Side-chain swaps in a nanobody designed against a ketosteroid isomerase-like protein

The target is a ketosteroid isomerase-like protein from Lewinellaceae, possibly a single domain of it.

Target sequence: MIRPFVFLFTSLVTMPGVAQQFTGDQADIEAIRRAATAFSEAYVNADYERMANAYTENGHILPGGSPIVTGREAIVKRWRLPEGVKILEHATESVELKVLDDYAYDLGYYRGRTRRPDGSEAEWGGKYVIVWRKLDGEWLMHVDMWNSGE

Starting nanobody, numbered sequentially along the chain: QVQLQESGGGLVQAGGSLRLSCTASGRLDNIDAMGWFRQAPGKDREFVAAISRSGNFTDNAGSVKGRFTISRDNAKNTVYLQMNSLKPEDTAVYYCAAGREFDSRSDAGVLYWGQGTQVTVSS

Predicted structure:
């Protein structure tokens, strides 16, 4: 029998595309992931104050097919759900997260599920890149760009 | 609340042309894309074409590429589907769609549907 070596089991160095690659101070990494989870929870709850406060004051989002949106007020208007729409589920999974002092970059996948005004549901997902900044001890999204699909 | 009103459907001979229009009204600040889906009898609704809010990005289903052109007039909040070289298999109810992002891969970003307009292509 082949020796699955050890392999065969998955060693750290033999798996290109490791599911998560986190670099930097561990406490910062954990804080960023908690902030991402808190944003997803706020989105599911339509908690627009918490969603706005997840971004830096002059933060940016880059929606597809639209100009860059800057500032908490403009960002929350973009995230506000139309009447009859509900986010039933939202989550992110970082693939690579690198903390560099008071900045971090974070790329990964997002997924979610929406109930439309007509009652139908849709599942969605895609990939993102977020630049995080640490300001006054808190990690906030400064640049948030995404596109659908893999 | 967003309302979508389609027009321009009808009966046409194979090889002919039609132009569909869809006018959007209401709160449009959440609408980053508009487009068209179609549903033939006994089949699932399928993507036809989409256009971004700016008009700079379009996507078309492979089966209609080169024959259908999507465009928009932002002053009128209206999206058009110019349908040329029509075939009997293009017969369907055509639905205007509006929402966030959507394309040939997914309708997940569609938030609003129109009521549909019938296109019938006779042989």
């Amino acid at each position: 029998m082949i020796r699955p070596f050890v392999f065969l089991f998955t060693s750290l160095v033999t798996m290109p595309g490791v599911a998560q690659q986190f670099t930097g101070d561990q406490a910062d990494i954990e804080a960023i992931r908690r902030a991402a989870t808190a944003f997803s929870e706020a989105y599911v709850n339509a908690d627009y104050e918490r969603m706005a406060n997840a971004y830096t004051e002059n933060g940016h989002i880059l929606p597809g097919g639209s100009p860059i949106v800057t500032g908490r007020e403009a960002i929350v208007k973009r995230w506000r759900l139309p009447e009859g729409v509900k986010i039933l589920e939202h989550a992110t999974e970082s693939v690579e997260l690198k903390v560099l002092d008071d900045y971090a970059y974070d790329l990964g996948y997002y997924r979610g599920r929406t109930r439309r005004p007509d009652g139908s549901e849709a599942e969605w997902g895609g990939k993102y890149v977020i630049v995080w900044r640490k300001l006054d001890g808190e990690w906030l999204m400064h640049v948030d760009m995404w596109n659908s699909g893999e | 609340q967003v309302q979508l009103q389609e027009s321009g459907g009808g009966l046409v001979q194979a090889g002919g042309s039609l132009r569909l229009s869809c006018t959007a009204s209401g709160r449009l600040d959440n609408i980053d894309a508009m487009g068209w889906f179609r549903q033939a009898p006994g089949k699932d609704r399928e993507f036809v074409a989409a256009i971004s809010r700016s008009g700079n990005f379009t996507d078309n289903a492979g089966s209609v590429k080169g024959r259908f052109t999507i465009s928009r007039d932002n002053a009128k909040n209206t999206v058009y589907l110019q349908m040329n070289s029509l075939k009997p298999e293009d017969t369907a109810v055509y639905y205007c769609a509006a929402g966030r992002e959507f394309d040939s891969r997914s309708d997940a970003g569609v938030l609003y549907w129109g009521q549909g307009t019938q296109v019938t292509v006779s042989s």

Every structure and effect described here comes from computer prediction, and none has been measured.

Step 1. What happens when the starting nanobody receives Phe57Thr in CDR2 and Arg100Val in CDR3?

Prediction: The pair is expected to reduce affinity greatly. In the parent sequence, the best design at any given step, Phe57 rests against target Gly65, and Arg100 lies near the similarly charged target Arg78. Valine removes that possible repulsion, yet the variant cannot be placed reliably on the target. Both new side chains are shorter, and either or both could be responsible.

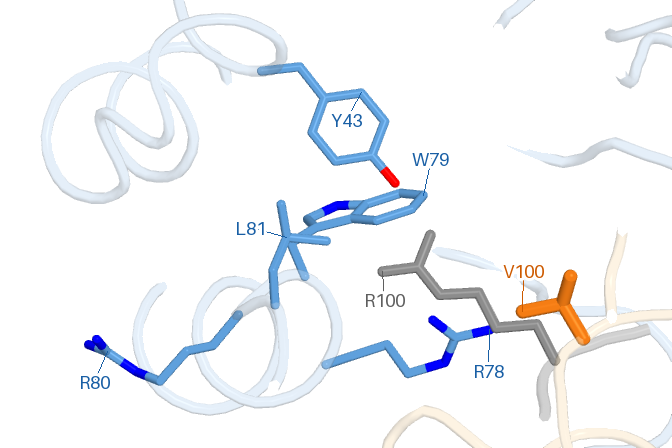
Arg100Val near target Tyr43, Arg78 and Trp79, with the old side chain gray, the new one orange and target residues blue. These views use one predicted model apiece and draw its polar contacts as dashes; some don't hold up in repeat predictions, and the text doesn't count them.

Step 2. How does Val110Leu, in CDR3, compare with the parent sequence?

Prediction: The calculation disfavors it. The binder's Val110 hydrogen bonds through its backbone to target Arg116, and with leucine the binding arrangement becomes uncertain. Leucine has the same backbone groups, so that contact alone does not explain the loss. Perhaps valine, which branches close to the main chain, holds the loop in a more suitable shape.

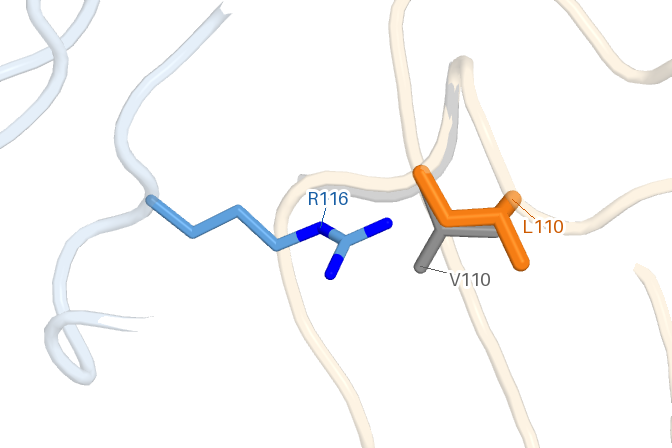
Val110Leu beside target Arg116.

Step 3. What does Phe57Glu do in CDR2?

Prediction: This swap is expected to reduce affinity. The parent's phenylalanine lies against Gly65 in a target loop, whereas glutamate makes no lasting contact. Glycine leaves the backbone exposed, and a flat ring probably covers that surface better than a flexible, charged side chain that prefers water.

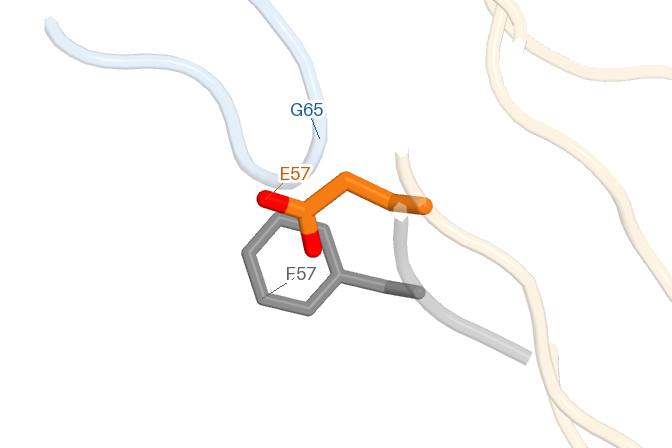
Phe57Glu beside target Gly65.

Step 4. What is the effect of Glu101Ser in CDR3?

Prediction: The predicted effect is negative. The binder's Glu101 hydrogen bonds to the backbone of target Gly64, while serine only grazes target Ser148. Serine can also form hydrogen bonds, but it seems too short to be useful from this position. The starting design remains the parent sequence.

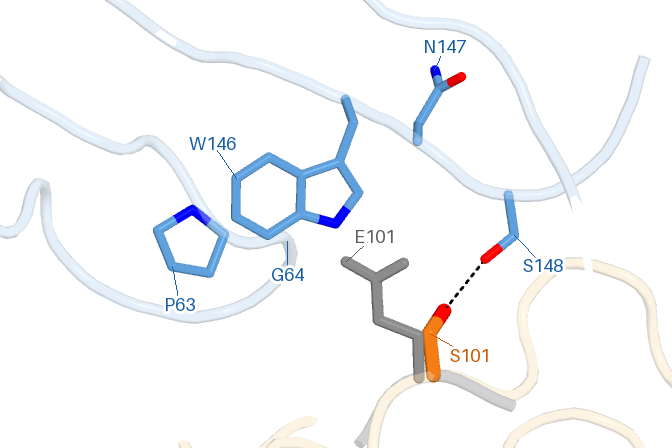
Glu101Ser with target Gly64, Trp146 and Ser148.

Step 5. How does the nanobody fare with Phe57Tyr in CDR2 and Asp103Phe in CDR3?

Prediction: Together they are expected to enhance affinity, and both enter the parent sequence. Tyr57 keeps an aromatic ring on target Gly65. Asp103 only brushed target Ser148, and Phe103 has no consistent partner.

The clearer changes occur elsewhere. The binder's Arg100 gains hydrogen bonds from its own backbone to target Arg78 and to the backbone of target Trp79, while Glu101 loses its bond to target Gly64. CDR3 may be settling differently against the target helix, but neither swap can be credited separately.

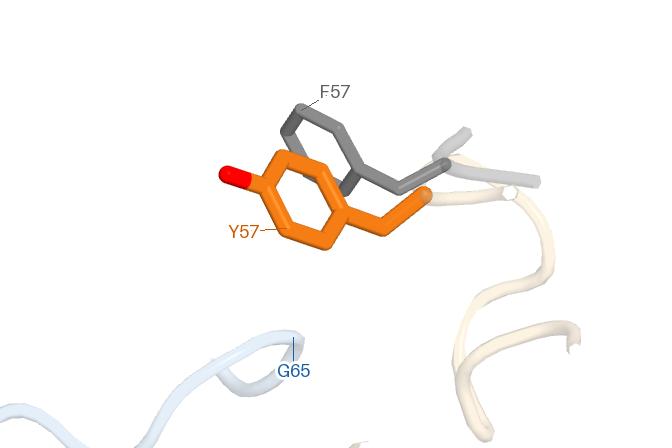
Phe57Tyr beside target Gly65.

Step 6. What follows from combining Ala108Lys and Tyr112Asn in CDR3?

Prediction: The combination is predicted to be severely damaging. In the parent, Ala108 fits against target Trp124 and Tyr112 against target Pro117, but the variant yields no dependable model of the complex. Lysine may be too long and too charged for the alanine's place, and asparagine lacks a ring to lay against proline. Their individual shares of the loss are unknown.

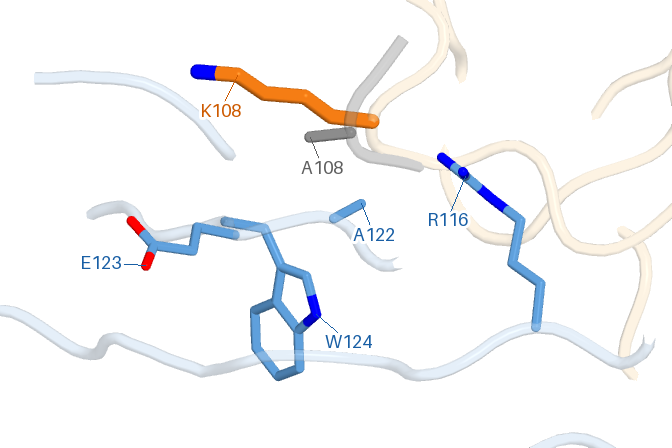
Ala108Lys with target Arg116, Ala122, Glu123 and Trp124.

Step 7. What comes of Arg53Ala in CDR2 together with Asp107Tyr in CDR3?

Prediction: This pair is disfavored by the calculation. Arg53 makes only glancing contact with target Gly65, and alanine makes none that persists. Tyr107 keeps the backbone hydrogen bond to target Arg116 but, being uncharged, cannot keep the aspartate's salt bridge to it. Losing that charge pairing is a plausible cause, though a contribution from Arg53Ala cannot be excluded.

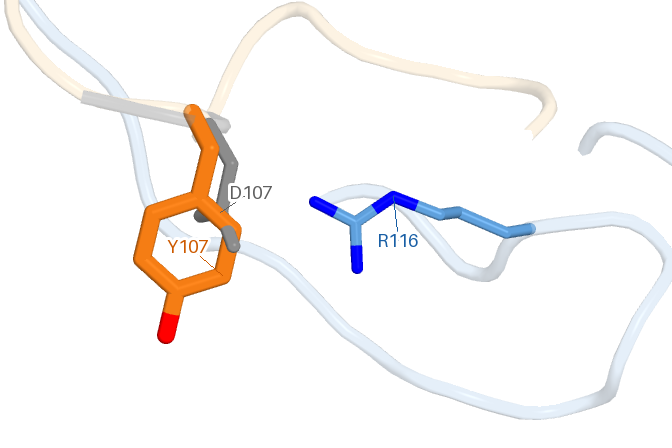
Asp107Tyr beside target Arg116.

Step 8. What does Asn30Val do in CDR1?

Prediction: It is predicted to be tolerated, with little change in affinity. Asparagine hydrogen bonds to the backbone of target Arg80, whereas valine makes nonpolar contact with target Pro82. The binder's Arg100 gains a bond to the Arg80 backbone and loses its bond to target Tyr43, and Ser52 and Tyr57 come away from target Gly65. Gains and losses appear to cancel, and the parent sequence keeps Asn30.

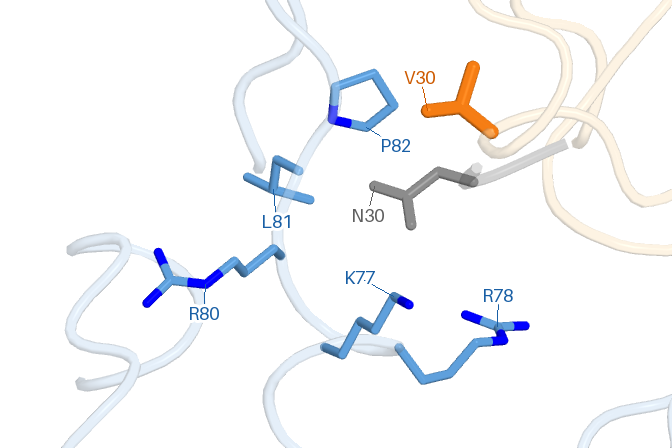
Asn30Val with target Arg80, Leu81 and Pro82.

Step 9. How does Asp32Tyr, in CDR1, affect the design?

Prediction: The swap is predicted to be advantageous and is carried forward. The binder's Asp32 forms a salt bridge with Arg78 on the target helix, and tyrosine replaces this with packing against the same residue. An aromatic ring can lie along arginine's hydrocarbon stem or its flat, charged end. That may be worth more than a salt bridge, whose partners must give up favorable contacts with water.

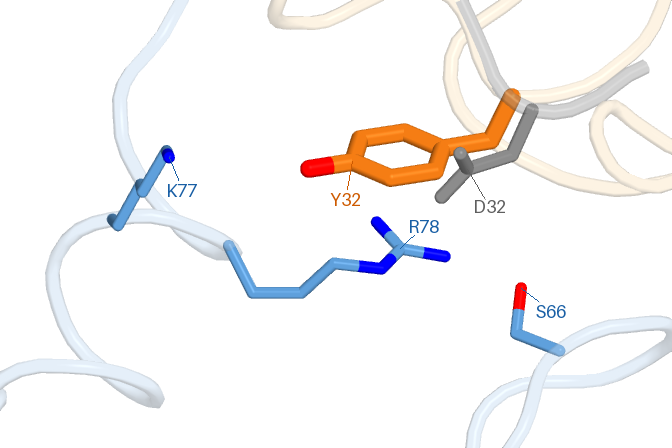
Asp32Tyr with target Ser66, Lys77 and Arg78.

Step 10. What results from Leu111Lys and Tyr112Lys, neighbors in CDR3?

Prediction: The predicted effect is strongly negative. The parent's Leu111 sits against target Pro82 and Val85, and Tyr112 against target Pro117. With the lysines, the calculation finds no trustworthy placement for the nanobody. Charged side chains probably suit this nonpolar patch poorly, especially with the positive target Arg116 nearby, although the pair does not reveal which swap matters more.

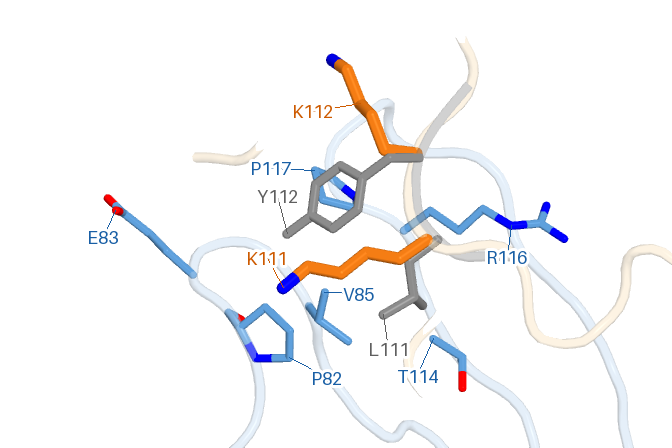
Leu111Lys and Tyr112Lys, laid onto the parent's pose, with target Pro82, Val85, Arg116 and Pro117.

Step 11. How does the design respond to Arg100Phe in CDR3?

Prediction: Affinity is expected to fall. The binder's Arg100 hydrogen bonds to target Tyr43 and the Trp79 backbone, and lies along target Leu81 and Pro82. Phenylalanine keeps that packing and the bond from its own backbone to target Arg78, and it adds packing on Trp79. However, the bonds to Tyr43 and Trp79 disappear. These polar contacts seem to outweigh the cost of placing a positive charge near Arg78.

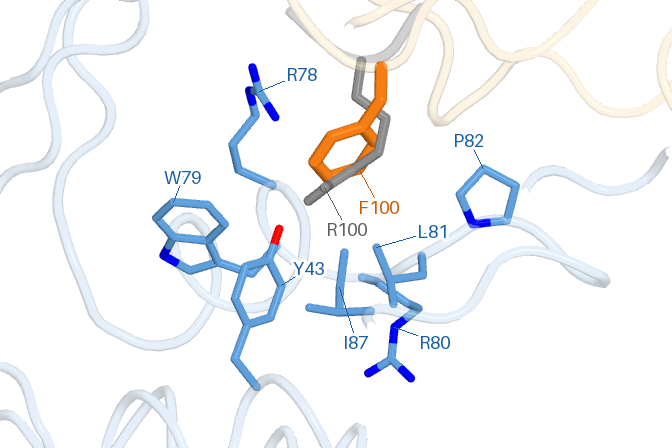
Arg100Phe with target Tyr43, Arg78, Trp79, Leu81 and Pro82.

Step 12. What is the effect of Glu101Trp in CDR3?

Prediction: The calculation is essentially indifferent to it. In the current parent, Glu101 both touches and hydrogen bonds to target Trp146. Tryptophan gives up the bond and spreads across target Pro63, Arg78, Trp79 and Trp146. The binder's Phe102 also reaches target Gly65, while Ser52 leaves it. Broader packing may simply compensate for the lost bond, and Glu101 stays.

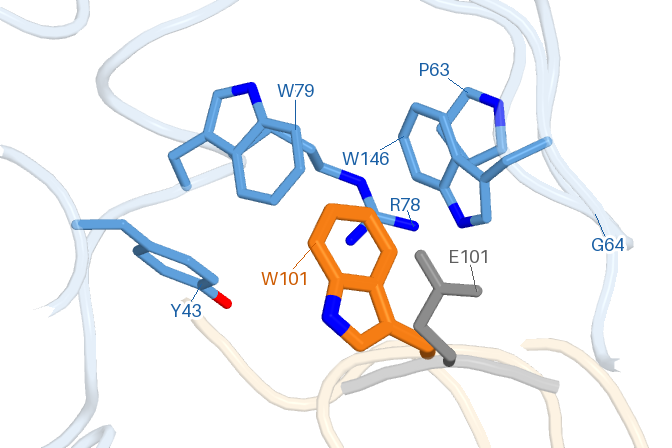
Glu101Trp with target Pro63, Arg78, Trp79 and Trp146.

Step 13. What happens with Tyr32Ser in CDR1?

Prediction: A large reduction in affinity is expected. Serine loses the tyrosine's packing on target Arg78 and just skims target Ser66. The binder's Asn30 and Leu111 also lose contact with target Pro82. A hydroxyl group alone does not substitute for tyrosine, which suggests that the ring helps to seat the neighboring parts of the interface.

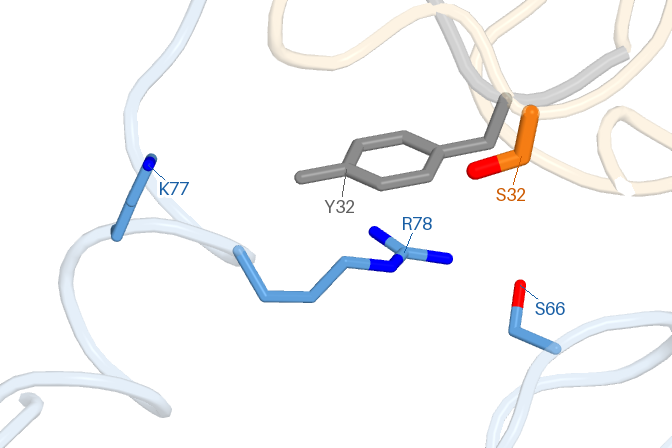
Tyr32Ser with target Ser66, Lys77 and Arg78.

Step 14. How does Arg100Leu, in CDR3, fare?

Prediction: Leucine is disfavored by the calculation. It retains the backbone hydrogen bond to target Arg78 and the contact with target Pro82, but loses arginine's bonds to target Tyr43 and Trp79 and its packing on Leu81. As with phenylalanine, relief from charge repulsion does not appear to repay the loss of a long side chain that donates hydrogen bonds.

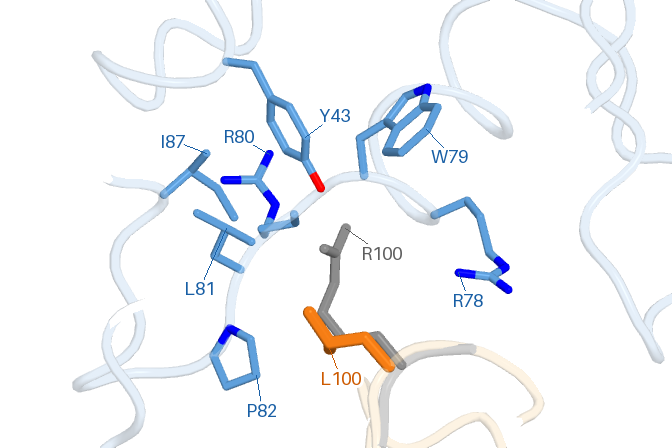
Arg100Leu with target Tyr43, Arg78, Trp79, Leu81 and Pro82.

Step 15. What does Tyr32Gln do in CDR1?

Prediction: It is predicted to be highly damaging. Glutamine still lies against target Arg78, as tyrosine does, and even adds a hydrogen bond to target Ser66, while the binder's Asn30 loses contact with target Pro82. These changes hardly explain so large a drop. Merely touching Arg78 may be insufficient without a broad, rigid ring.

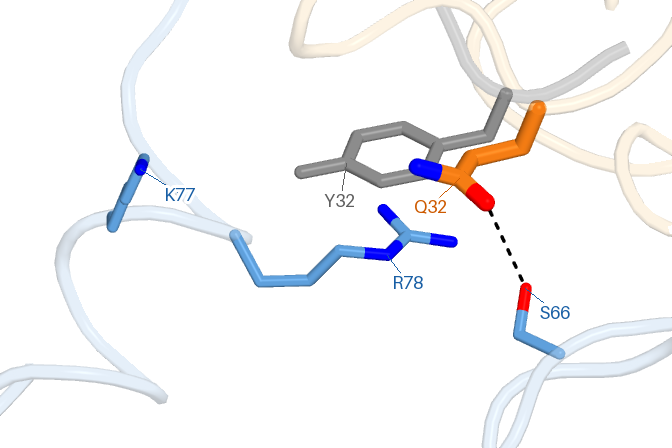
Tyr32Gln with target Ser66, Lys77 and Arg78.

Step 16. How does Glu101Phe, in CDR3, compare with the parent sequence?

Prediction: Affinity is expected to stay about the same, and the swap is not kept. Like tryptophan, phenylalanine exchanges the hydrogen bond to target Trp146 for packing across target Pro63, Arg78, Trp79 and Trp146. Considering also the loss with serine in an earlier parent, this position seems to need reach more than a particular charge.

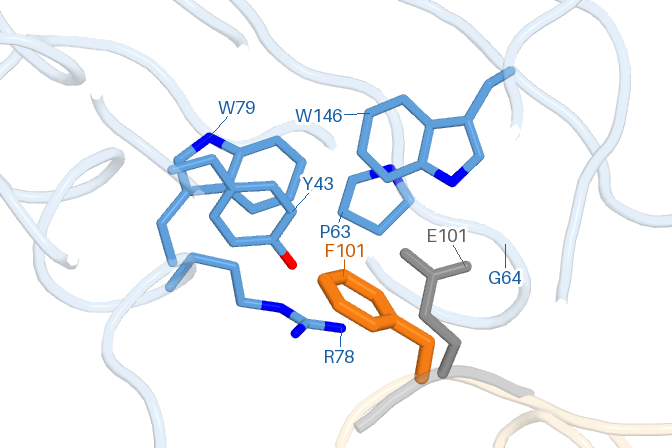
Glu101Phe with target Pro63, Arg78, Trp79 and Trp146.

Step 17. What follows from Ser52Gly in CDR2?

Prediction: The predicted effect is neutral. The binder's Ser52 rests on target Gly65, and glycine leaves only a faint contact there. The serine side chain therefore seems to contribute little, but removing it brings no advantage, so the parent sequence is unchanged.

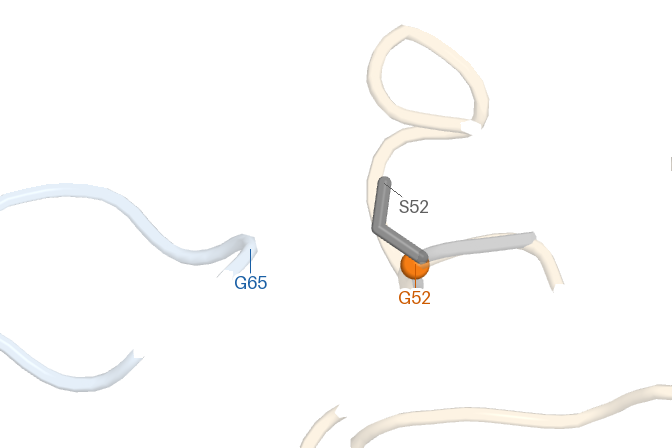
Ser52Gly beside target Gly65.

Step 18. What is the effect of Tyr32Ala in CDR1?

Prediction: The calculation strongly disfavors it. Alanine gives up the tyrosine's contact with target Arg78 and scarcely reaches target Ser66. The binder's Asn30 comes off target Pro82, and Ser52 comes off target Gly65. Alanine, serine and glutamine all disturb the Asn30 contact, supporting the inference that the ring at position 32 steadies CDR1 on the target.

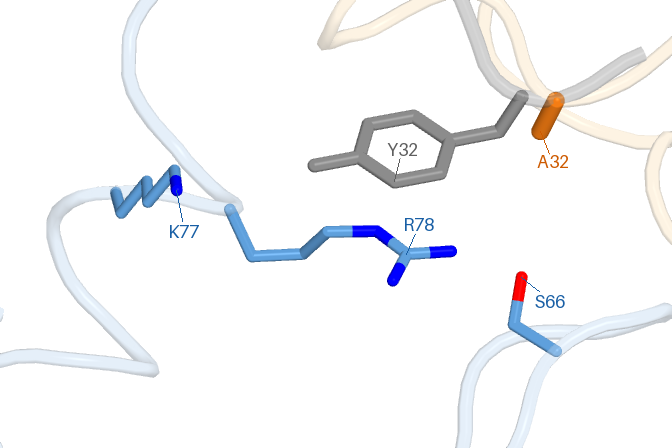
Tyr32Ala with target Ser66, Lys77 and Arg78.

The best design overall carries Phe57Tyr and Asp103Phe from step 5 and Asp32Tyr from step 9. It is predicted to bind far better than the starting nanobody, with moderate confidence in the modelled interface.

Final sequence: QVQLQESGGGLVQAGGSLRLSCTASGRLDNIYAMGWFRQAPGKDREFVAAISRSGNYTDNAGSVKGRFTISRDNAKNTVYLQMNSLKPEDTAVYYCAAGREFFSRSDAGVLYWGQGTQVTVSS

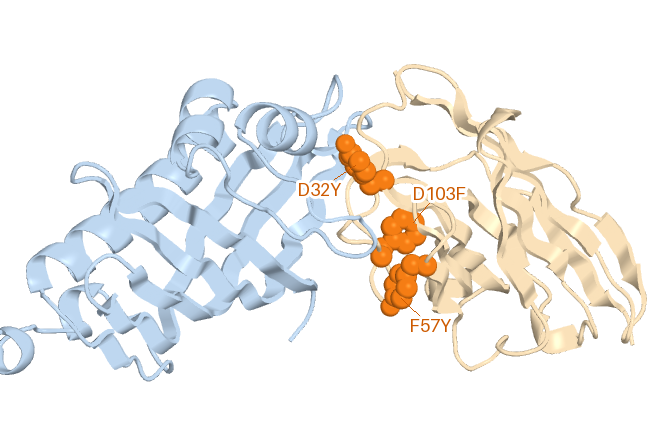
The final complex, with the target pale blue, the nanobody pale orange and the side chains that differ from the start shown as orange spheres.

For this target, the predictions favor an aromatic ring at binder position 32, where tyrosine against target Arg78 outperforms aspartate and far outperforms serine, glutamine and alanine. They favor arginine at position 100, bonding to target Tyr43 and the Trp79 backbone, over nonpolar replacements despite the nearby positive charge. Position 57 appears to prefer a ring over target Gly65, and glutamate there is disfavored. Position 101 accepts glutamate or a large aromatic side chain near target Trp146, while serine seems too short. Positions 30 and 52 tolerate the swaps tried.

Further along CDR3, the predictions favor keeping Val110, whose backbone bonds to target Arg116 and for which even leucine is a poor substitute. With less certainty, because the evidence comes from paired swaps, they favor Asp107 near target Arg116, a small Ala108 against Trp124, Leu111 against Pro82 and Val85, and Tyr112 against Pro117. Lysines and other strongly polar replacements along this nonpolar stretch are best avoided.